DUF3168 domain-containing protein: minibinder mutation notes

Target: DUF3168 domain-containing protein.

Target sequence: MSDPAVVAKLLLARCESLSVGSPAMPVAMPDVSFTPPVDGKGKPKPYLRVSLFPNAPFWAALAVGRVDQGLLQVTVVWPKLKGNIKPIAAAGQVIAHFPKGLVLSEGATRVKISGDAWHGAPVPDDTETLIAVTIPWRAA

Starting binder: NHPQDEGLTPEEKEERLEMLFMILQVFENQLEYMIVGGVGTPKEIRLMRIQIKQAKQRIKNLKAQ

Predicted complex (target, then binder):
């Protein structure tokens, strides 16, 4: 069983290297102080938000063990009423940063992107359009 | 139909379904945690419900192929 702290470290470190947009969009890391970006006129700018979801036990088919797996989610947060082309393009860049088969490692711990990352339909809320990119992973 | 789900071999289809069921399980566990634990905002819960619906529809479409 992989060390959950090392797994989280590897996934979050990969997120820190995201370079989406020009100039690169800020990345809001889980449980880290973050000020949403604004332009010179104080209007909201787009950014990325990272979430780690709890590991799902995948041990029902195994007699004595389990395989660590879970989801990384990177959400494109875009100012509302700006159309969907640019936020969808940003989601595509996130997907490209986490290709299926990518291996992240530290010591004996290995985390693999276990499936094709995909984004959901844009979700409007009061001030923002959100596009969640879901990235499945396995630690083995 | 989801573009990533087109043209799969029977073996690839089984692997994709297993992955999608895992994704759905993680989403449903997270939704329950948000509601029962009182930690999710209404917006976060709404987004998770939308993602669950989308995952369920993707599974349904893939099974129907």
């Amino acid at each position: 069983m992989s060390d959950p702290a090392v797994v989280a470290k590897l996934l979050l470190a990969r997120c820190e290297s995201l370079s989406v947009g020009s100039p690169a969009m800020p990345v809001a890391m889980p449980d880290v102080s973050f000020t949403p970006p604004v332009d010179g006129k104080g209007k909201p700018k787009p950014y990325l938000r990272v979430s780690l979801f709890p590991n799902a036990p995948f041990w029902a088919a195994l007699a004595v063990g389990r395989v660590d797996q879970g989801l990384l989610q990177v959400t494109v947060v875009w100012p509302k009423l700006k159309g969907n082309i640019k936020p969808i393009a940003a989601a595509g860049q996130v997907i490209a940063h986490f290709p299926k088969g990518l291996v992240l490692s530290e010591g004996a711990t290995r985390v693999k992107i276990s499936g094709d990352a995909w984004h959901g339909a844009p979700v409007p809320d009061d001030t923002e359009t959100l596009i969640a990119v879901t990235i499945p992973w396995r630690a083995a | 139909n989801h573009p990533q789900d087109e043209g799969l071999t029977p073996e690839e289809k089984e692997e994709r379904l297993e992955m999608l069921f895992m994704i759905l399980q993680v989403f449903e566990n997270q939704l329950e945690y948000m509601i029962v634990g009182g930690v999710g905002t209404p917006k976060e819960i709404r987004l998770m419900r939308i993602q669950i619906k989308q995952a369920k529809q993707r599974i349904k479409n893939l099974k129907a192929q």

Structures and binding outcomes alike are computed here, not measured, so every effect on binding below is a prediction drawn from modelled complexes.

1. The first mutant changed H to Y at position 2, M to F at position 22 and I to T at position 23. In the starting binder, H2 lay against the target's W118, M22 touched the target's Q69 and L71, and I23 touched L71 and W118. Predicted affinity for this mutant went up, and it became the running best. Y2 kept W118, F22 added G70 to its two earlier partners, and T23 kept only L71, while the binder's R58 now reached W118. The broader aromatic surface of F22 may have helped, but the three mutations were not separated.

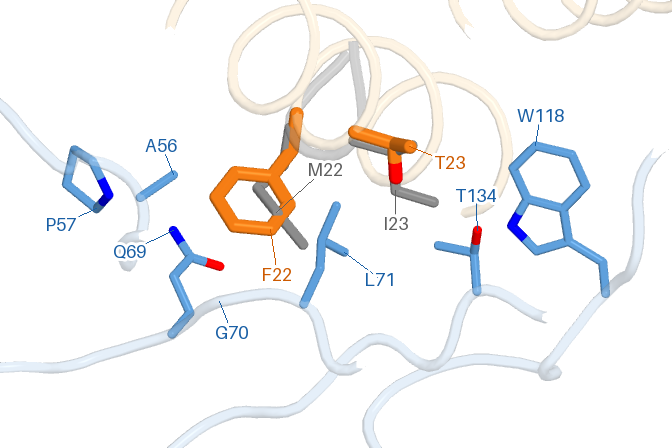
Close-up of M22F and I23T near the target's Q69, G70, L71 and W118, with old side chains gray, new ones orange and target residues blue. Only one of the repeated predictions is pictured each time, with dashes for its possible hydrogen bonds; the text goes by what most predictions agree on, which may be fewer bonds.

2. The next mutant carried E to R at position 15, F to H at position 22 and K to H at position 43. E15 had formed a salt bridge with the target's K100, F22 had covered Q69, G70 and L71, and K43 had paired with D125. With these mutations introduced, the model showed much looser binding, and the running best stayed. R15 found no steady partner, H22 held only Q69, through contact and a hydrogen bond, and H43 hydrogen-bonded to D125. Binder Q4 also lost its hydrogen bond to the backbone of the target's A117. A likely factor is that the more polar H22 gave up apolar L71, though the other changes may have contributed.

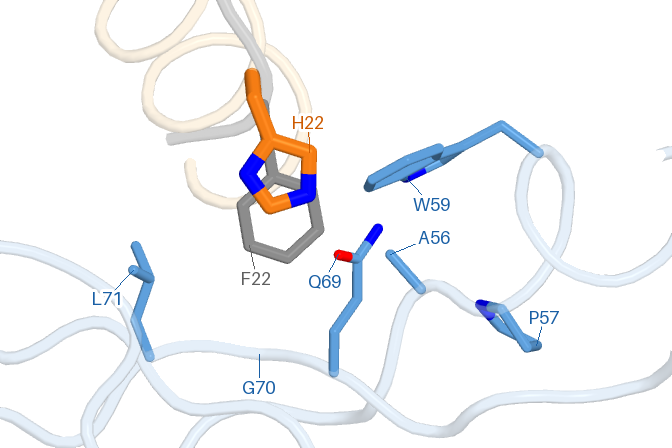
Close-up of F22H with the target's Q69, G70 and L71.

3. This mutant changed R to K at position 16, N to Q at position 29 and K to M at position 63. R16 had a salt bridge with the target's D116, N29 touched W59, and K63 had no steady contact. Modified this way, the binder was predicted to hold steady in affinity, and the running best was kept. K16 preserved the salt bridge, while Q29 lost W59 and M63 gained nothing. Keeping the positive charge at position 16 probably helped to leave binding unchanged.

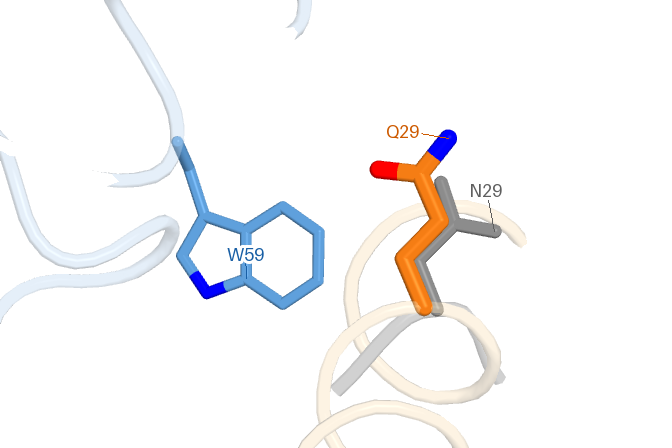
Close-up of N29Q beside the target's W59.

4. A single mutation, Q to F at position 4, came next. Q4 had rested on the target's D116, and its side chain had hydrogen-bonded to the backbone of A117. The modelled verdict was destabilizing for binding, and the running best did not change. F4 made no steady contact with the target. New salt bridges from binder K43 to E128 and from binder R46 to D125 did not make up the difference. The likely reason is that an apolar ring cannot replace the hydrogen bond of Q4's amide.

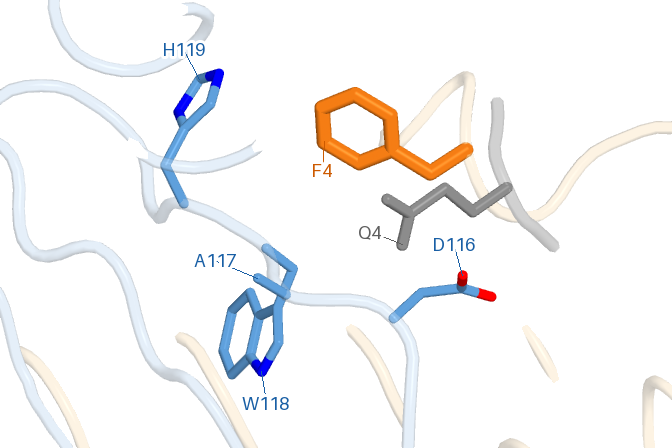
Close-up of Q4F near the target's D116, A117 and W118.

5. Here E became D at position 15, F became W at position 22 and Q became N at position 54. E15 had bridged to the target's K100, F22 had covered Q69, G70 and L71, and Q54's side chain had hydrogen-bonded to the backbone of A121. Predicted binding strength seemed lower than for the running best, which stayed in place. W22 kept all three of its contacts and added N55 and F58, but D15 lost K100 and N54 hardly met A121. Both D and N are shorter than the residues they replaced, which may explain the lost contacts; which mutation cost affinity is unresolved.

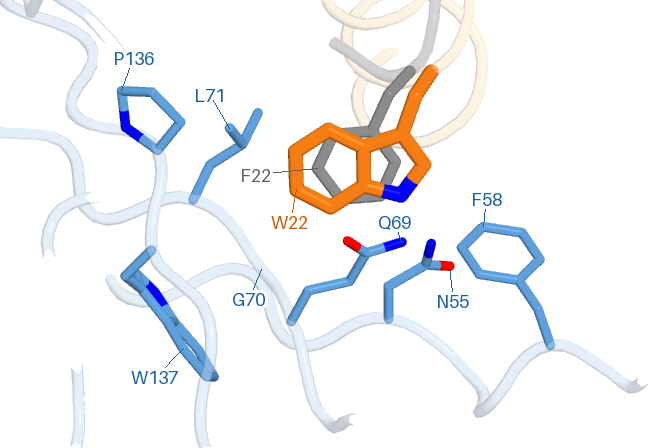
Close-up of F22W with the target's N55, F58, Q69, G70 and L71.

6. This mutant had one mutation, K to R at position 43. K43 had touched the target's D125 and formed a salt bridge with it. Carrying R43, the binder was predicted to be no different from the running best, which was retained. R43 kept D125, reached L130 and added a salt bridge with E128, but it also came close to the target's like-charged R49. That repulsion may have offset the added attraction.

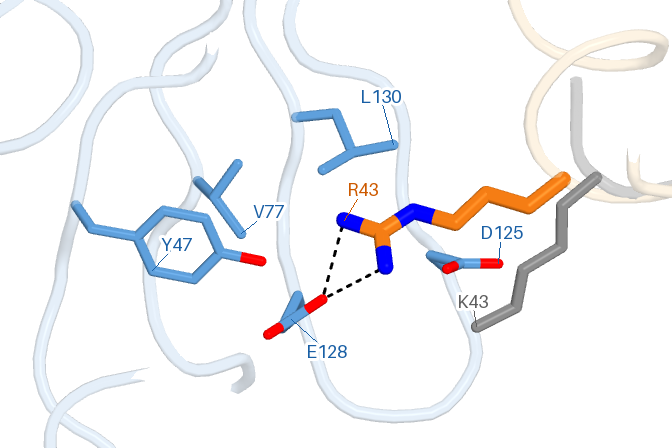
Close-up of K43R with the target's D125, E128 and L130.

7. Two mutations were combined: Q to L at position 4 and E to D at position 15. As before, Q4 touched the target's D116 and hydrogen-bonded to the backbone of A117, and E15 bridged to K100. Predicted affinity went down, leaving the running best in place. L4 still touched D116 but lost the hydrogen bond, and D15 had no steady contact. Leucine's side chain cannot form hydrogen bonds, which probably mattered, although the pair was not split.

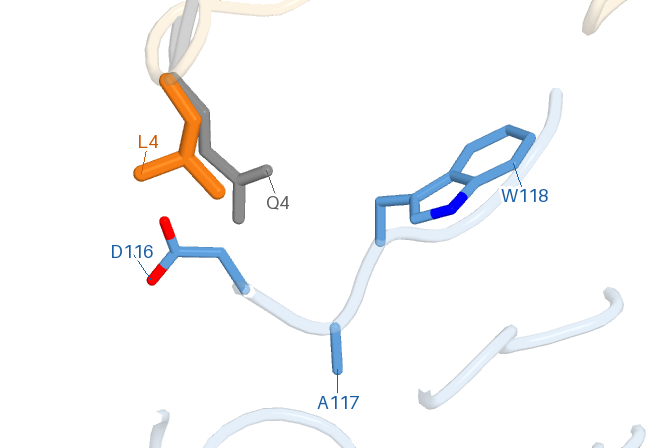
Close-up of Q4L near the target's D116, A117 and W118.

8. The mutations were E to N at position 15, M to F at position 19 and R to I at position 58. E15 had bridged to the target's K100, M19 had touched P136, and R58 had lain against W118. The model's answer was far looser binding, and the running best stood. F19 touched both W118 and P136, and I58 kept W118, but N15 held nothing. Elsewhere, binder Q4 lost its hydrogen bond to A117, R16 its salt bridge with D116, and F27 its contact with F53. The bulkier F19 may have disturbed its neighbors, but the combination leaves the cause open.

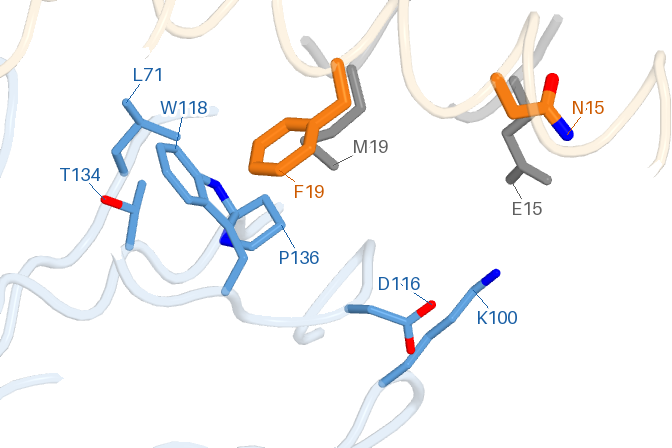
Close-up of M19F and E15N with the target's K100, W118 and P136.

9. This mutant changed F to Y at position 27 and R to M at position 46. F27 had sat against the target's F53 and L71, while R46's side chain had hydrogen-bonded to the backbone of P124. Through these two mutations, the binder's predicted affinity fell, so the running best was not replaced. Y27 kept its contacts, added T134, and hydrogen-bonded to Q73 and T134. M46 had only marginal contact with V123 and P124, and binder Q51 lost its hydrogen bond to Q73. The added hydroxyl may have been poorly suited to the apolar surroundings of F53 and L71, despite its new hydrogen bonds.

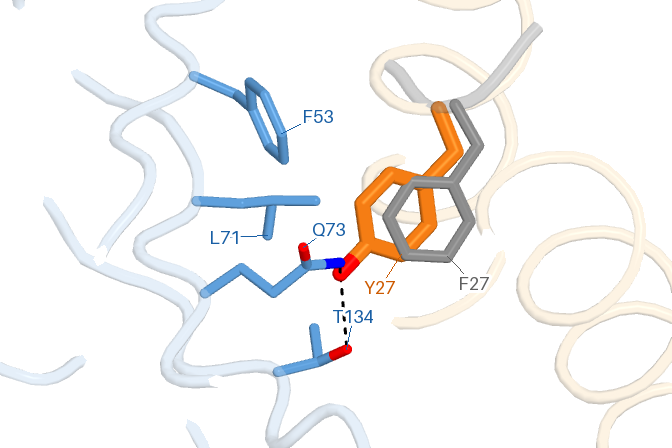
Close-up of F27Y with the target's F53, L71, Q73 and T134.

10. The changes were M to S at position 19, F to M at position 22 and K to Y at position 43. M19 had touched the target's P136, F22 had covered Q69, G70 and L71, and K43 had paired with D125. The computed verdict was destabilizing for binding, and the running best remained. S19 scarcely met P136, M22 lost G70, and Y43 touched D125 and L130 without a salt bridge. Smaller size at 19 and lost charge at 43 are both plausible costs, but they cannot be told apart here.

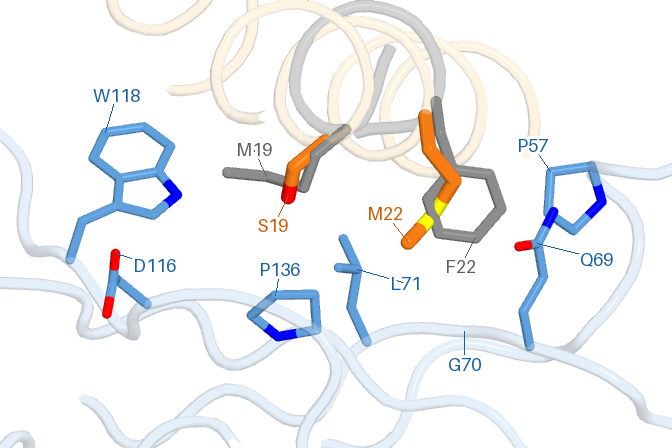
Close-up of F22M and M19S with the target's Q69, G70, L71 and P136.

11. Only position 15 changed, from E to L. E15 had formed its salt bridge with the target's K100. Predicted binding strength seemed level with the running best, which was kept. L15 had no steady contact with the target, so the salt bridge probably contributed little overall.

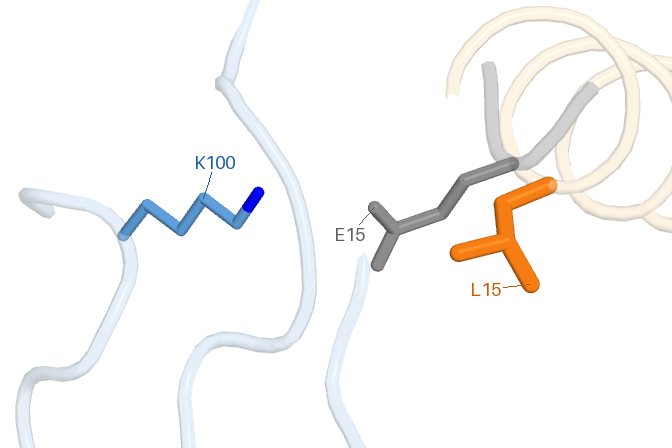
Close-up of E15L near the target's K100.

12. This mutant paired R to L at position 46 with R to Y at position 58. R46's side chain had hydrogen-bonded to the backbone of the target's P124, and R58 had lain against W118. The binder was probably no different in strength from the running best, by the model's estimate, and the latter stayed. L46 made no steady contact, whereas Y58 kept W118. Binder L20 also gained W118, as L47 lost V123. Aromatic contact at W118 may have balanced the loss at position 46.

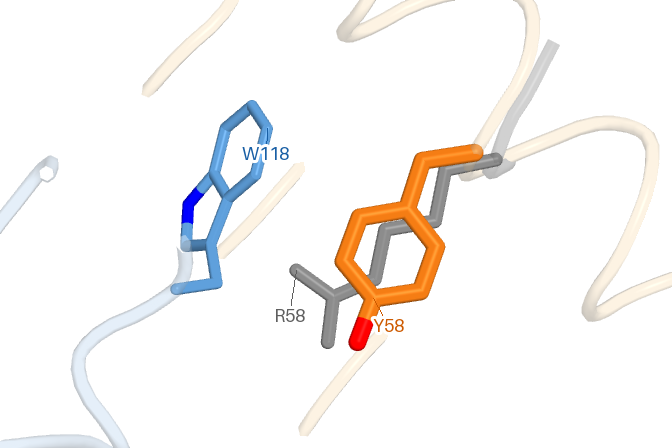
Close-up of R58Y against the target's W118.

13. M became L at position 19 and Q became K at position 25. M19 had touched the target's P136, while Q25 had no steady contact. Predicted affinity went up, and this mutant became the running best. L19 kept P136 and K25 still touched nothing steadily. The contacts do not explain the gain, and the two mutations were not tested apart.

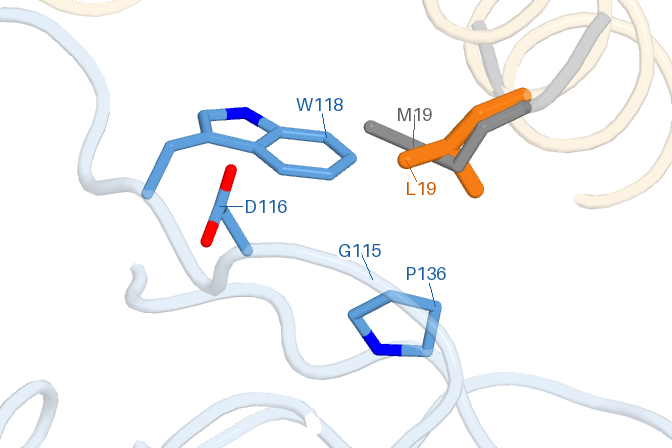
Close-up of M19L with the target's G115, D116, W118 and P136.

14. A single mutation changed L to F at position 47, where L47 had touched the target's V123. With F47 in place, the model showed tighter binding, and this mutant became the running best. F47 kept V123 and added T75, L130 and A132. Nearby, binder Q51 gained contact with A132, and Q54 touched G120 and hydrogen-bonded to the backbone of A121. The larger apolar ring probably covered this largely apolar patch better.

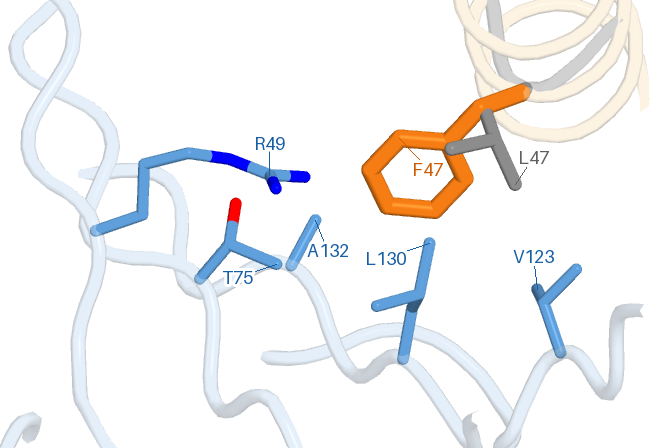
Close-up of L47F with the target's T75, V123, L130 and A132.

15. Y was changed to R at position 33, where Y33 had made only marginal contact with the target's N55. By prediction, affinity held steady through this mutation, and the running best was kept. R33 touched P54 instead. Since the old residue made so little contact, there was probably little to lose.

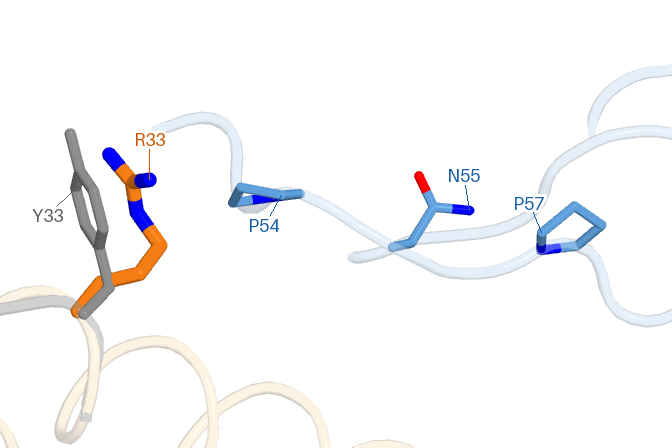
Close-up of Y33R with the target's P54, N55 and P57.

16. Two mutations came together: F to M at position 22 and F to Y at position 27. F22 had covered the target's Q69, G70 and L71, and F27 had touched F53, L71 and T134. The modelled verdict was destabilizing for binding, and the running best stayed. M22 kept L71 and gained N55 but lost Q69 and G70; Y27 kept its contacts and added a hydrogen bond to T134. Losing one aromatic ring and making the other more polar may both have counted against the mutant.

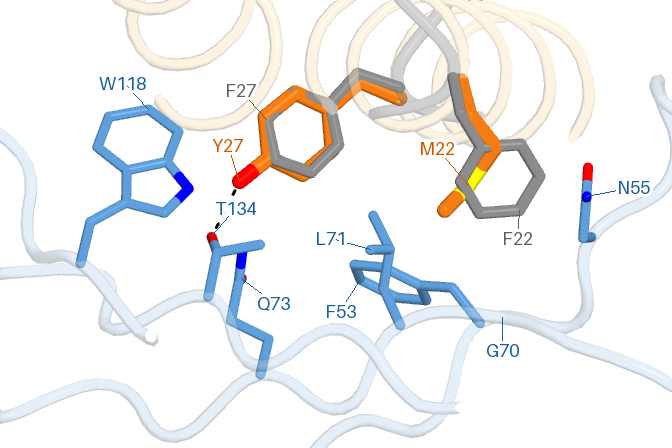
Close-up of F27Y and F22M with the target's F53, N55, G70, L71 and T134.

17. The only mutation was Q to R at position 51. Q51 had hydrogen-bonded to the target's Q73 and touched A132. Binding strength was predicted to be lower than for the running best, which did not change. R51 kept both interactions and added contact with Q73, so the contacts do not explain the loss. One possibility is that a larger, charged side chain was less comfortable beside apolar A132.

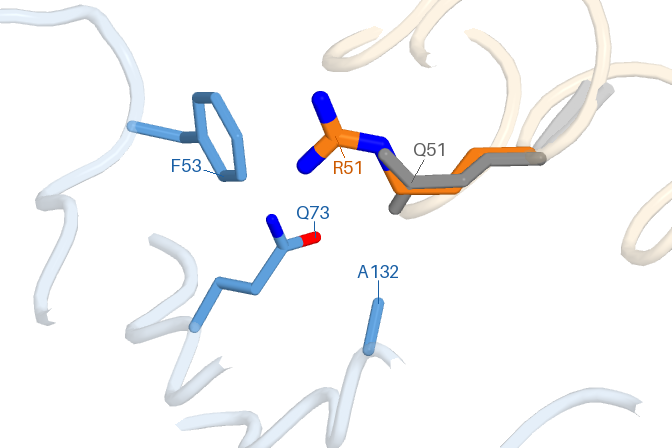
Close-up of Q51R with the target's Q73 and A132.

18. This mutant carried Y to Q at position 2, F to V at position 22 and T to V at position 23. Y2 had lain against the target's W118, F22 had covered Q69, G70 and L71, and T23 had touched L71. The binder was probably no different from the running best, according to the model, and the latter was kept. Q2 held W118 and hydrogen-bonded to the backbone of H119, and V23 touched L71 and W118, but V22 had only slight contact with N55 and Q69. The more apolar V23 may have offset some of what the smaller V22 gave up.

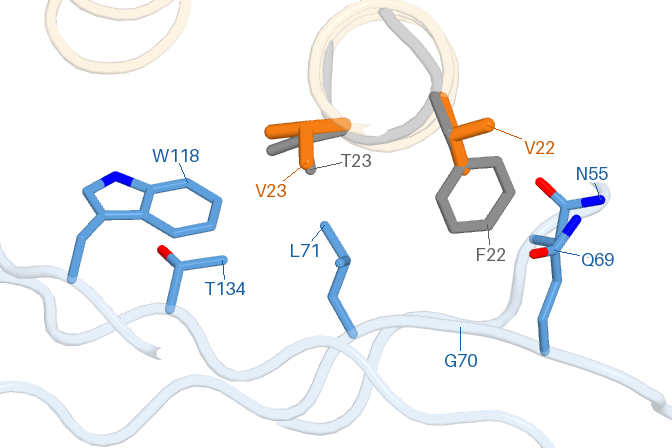
Close-up of F22V and T23V with the target's N55, Q69, L71 and W118.

19. The last mutant changed Y to N at position 2 and Y to E at position 33. Y2 had touched the target's W118, and Y33 had only brushed N55. Predicted affinity stayed the same, and the running best was left in place. N2 hardly met W118 and E33 had no steady contact. Both positions probably tolerate polar residues, at least in this pairing.

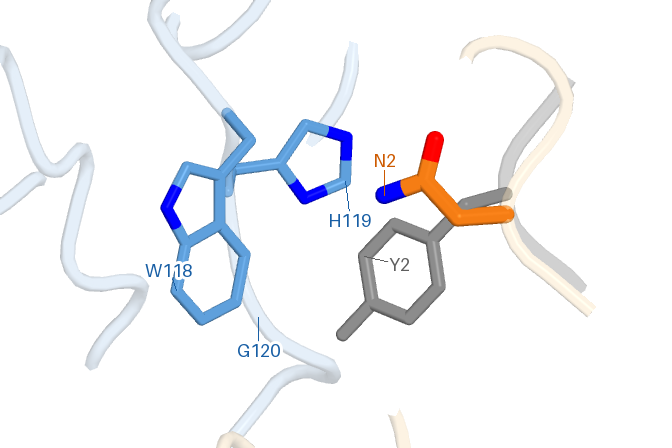
Close-up of Y2N near the target's W118, H119 and G120.

The overall best was the mutant from paragraph 14, with H2Y, M19L, M22F, I23T, Q25K and L47F accumulated. It was predicted to bind far better than the starting binder.

Final binder: NYPQDEGLTPEEKEERLELLFFTLKVFENQLEYMIVGGVGTPKEIRFMRIQIKQAKQRIKNLKAQ

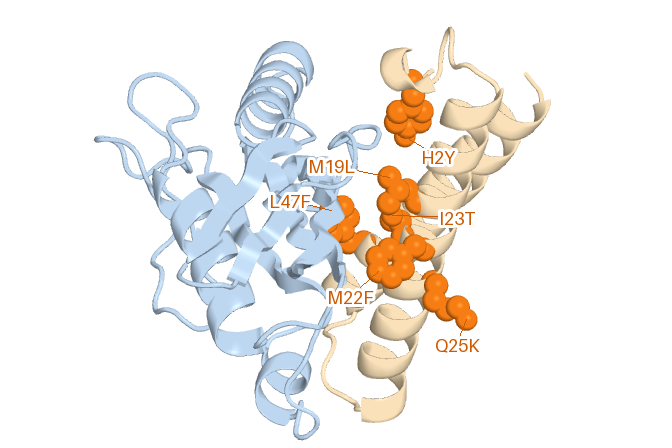
The whole final complex, with the target pale blue, the binder pale orange and the side chains that differ from the start shown as orange spheres.

What this target wants from a binder, as far as the predictions go, is apolar and aromatic cover on its strands, edged by a few well-placed polar groups. The clearest position is 47, where F alone improved on L by covering T75, V123, L130 and A132. F also looks favored at 22, over Q69, G70 and L71, and at 27, against F53, L71 and T134. The support there is weaker: replacements always came with other mutations, and a mutant with V22 held level.

Two polar positions deserve care. Q4 is favored for its side-chain hydrogen bond to the backbone of A117; F alone lowered predicted affinity, as did L alongside another change. Q51 is favored beside Q73 and A132, where R alone did worse. At 43, K and R performed alike near D125, so positive charge seems suitable, while at 16 K served as well as R opposite D116 within a combined mutant. At 19, a medium-sized apolar residue such as L is a reasonable choice near P136, though its effect was never isolated.

Other positions leave more freedom. L replaced E at 15 without predicted loss, so the salt bridge with K100 looks dispensable, and 33 accepted R. Position 2 also appears tolerant, on combined evidence only. The predictions favor avoiding apolar residues at 4, extra charge at 51 and, more tentatively, added polarity at 22 or 27. They also caution against judging a mutation by its number of contacts, since several mutants gained contacts and were still predicted to bind less well.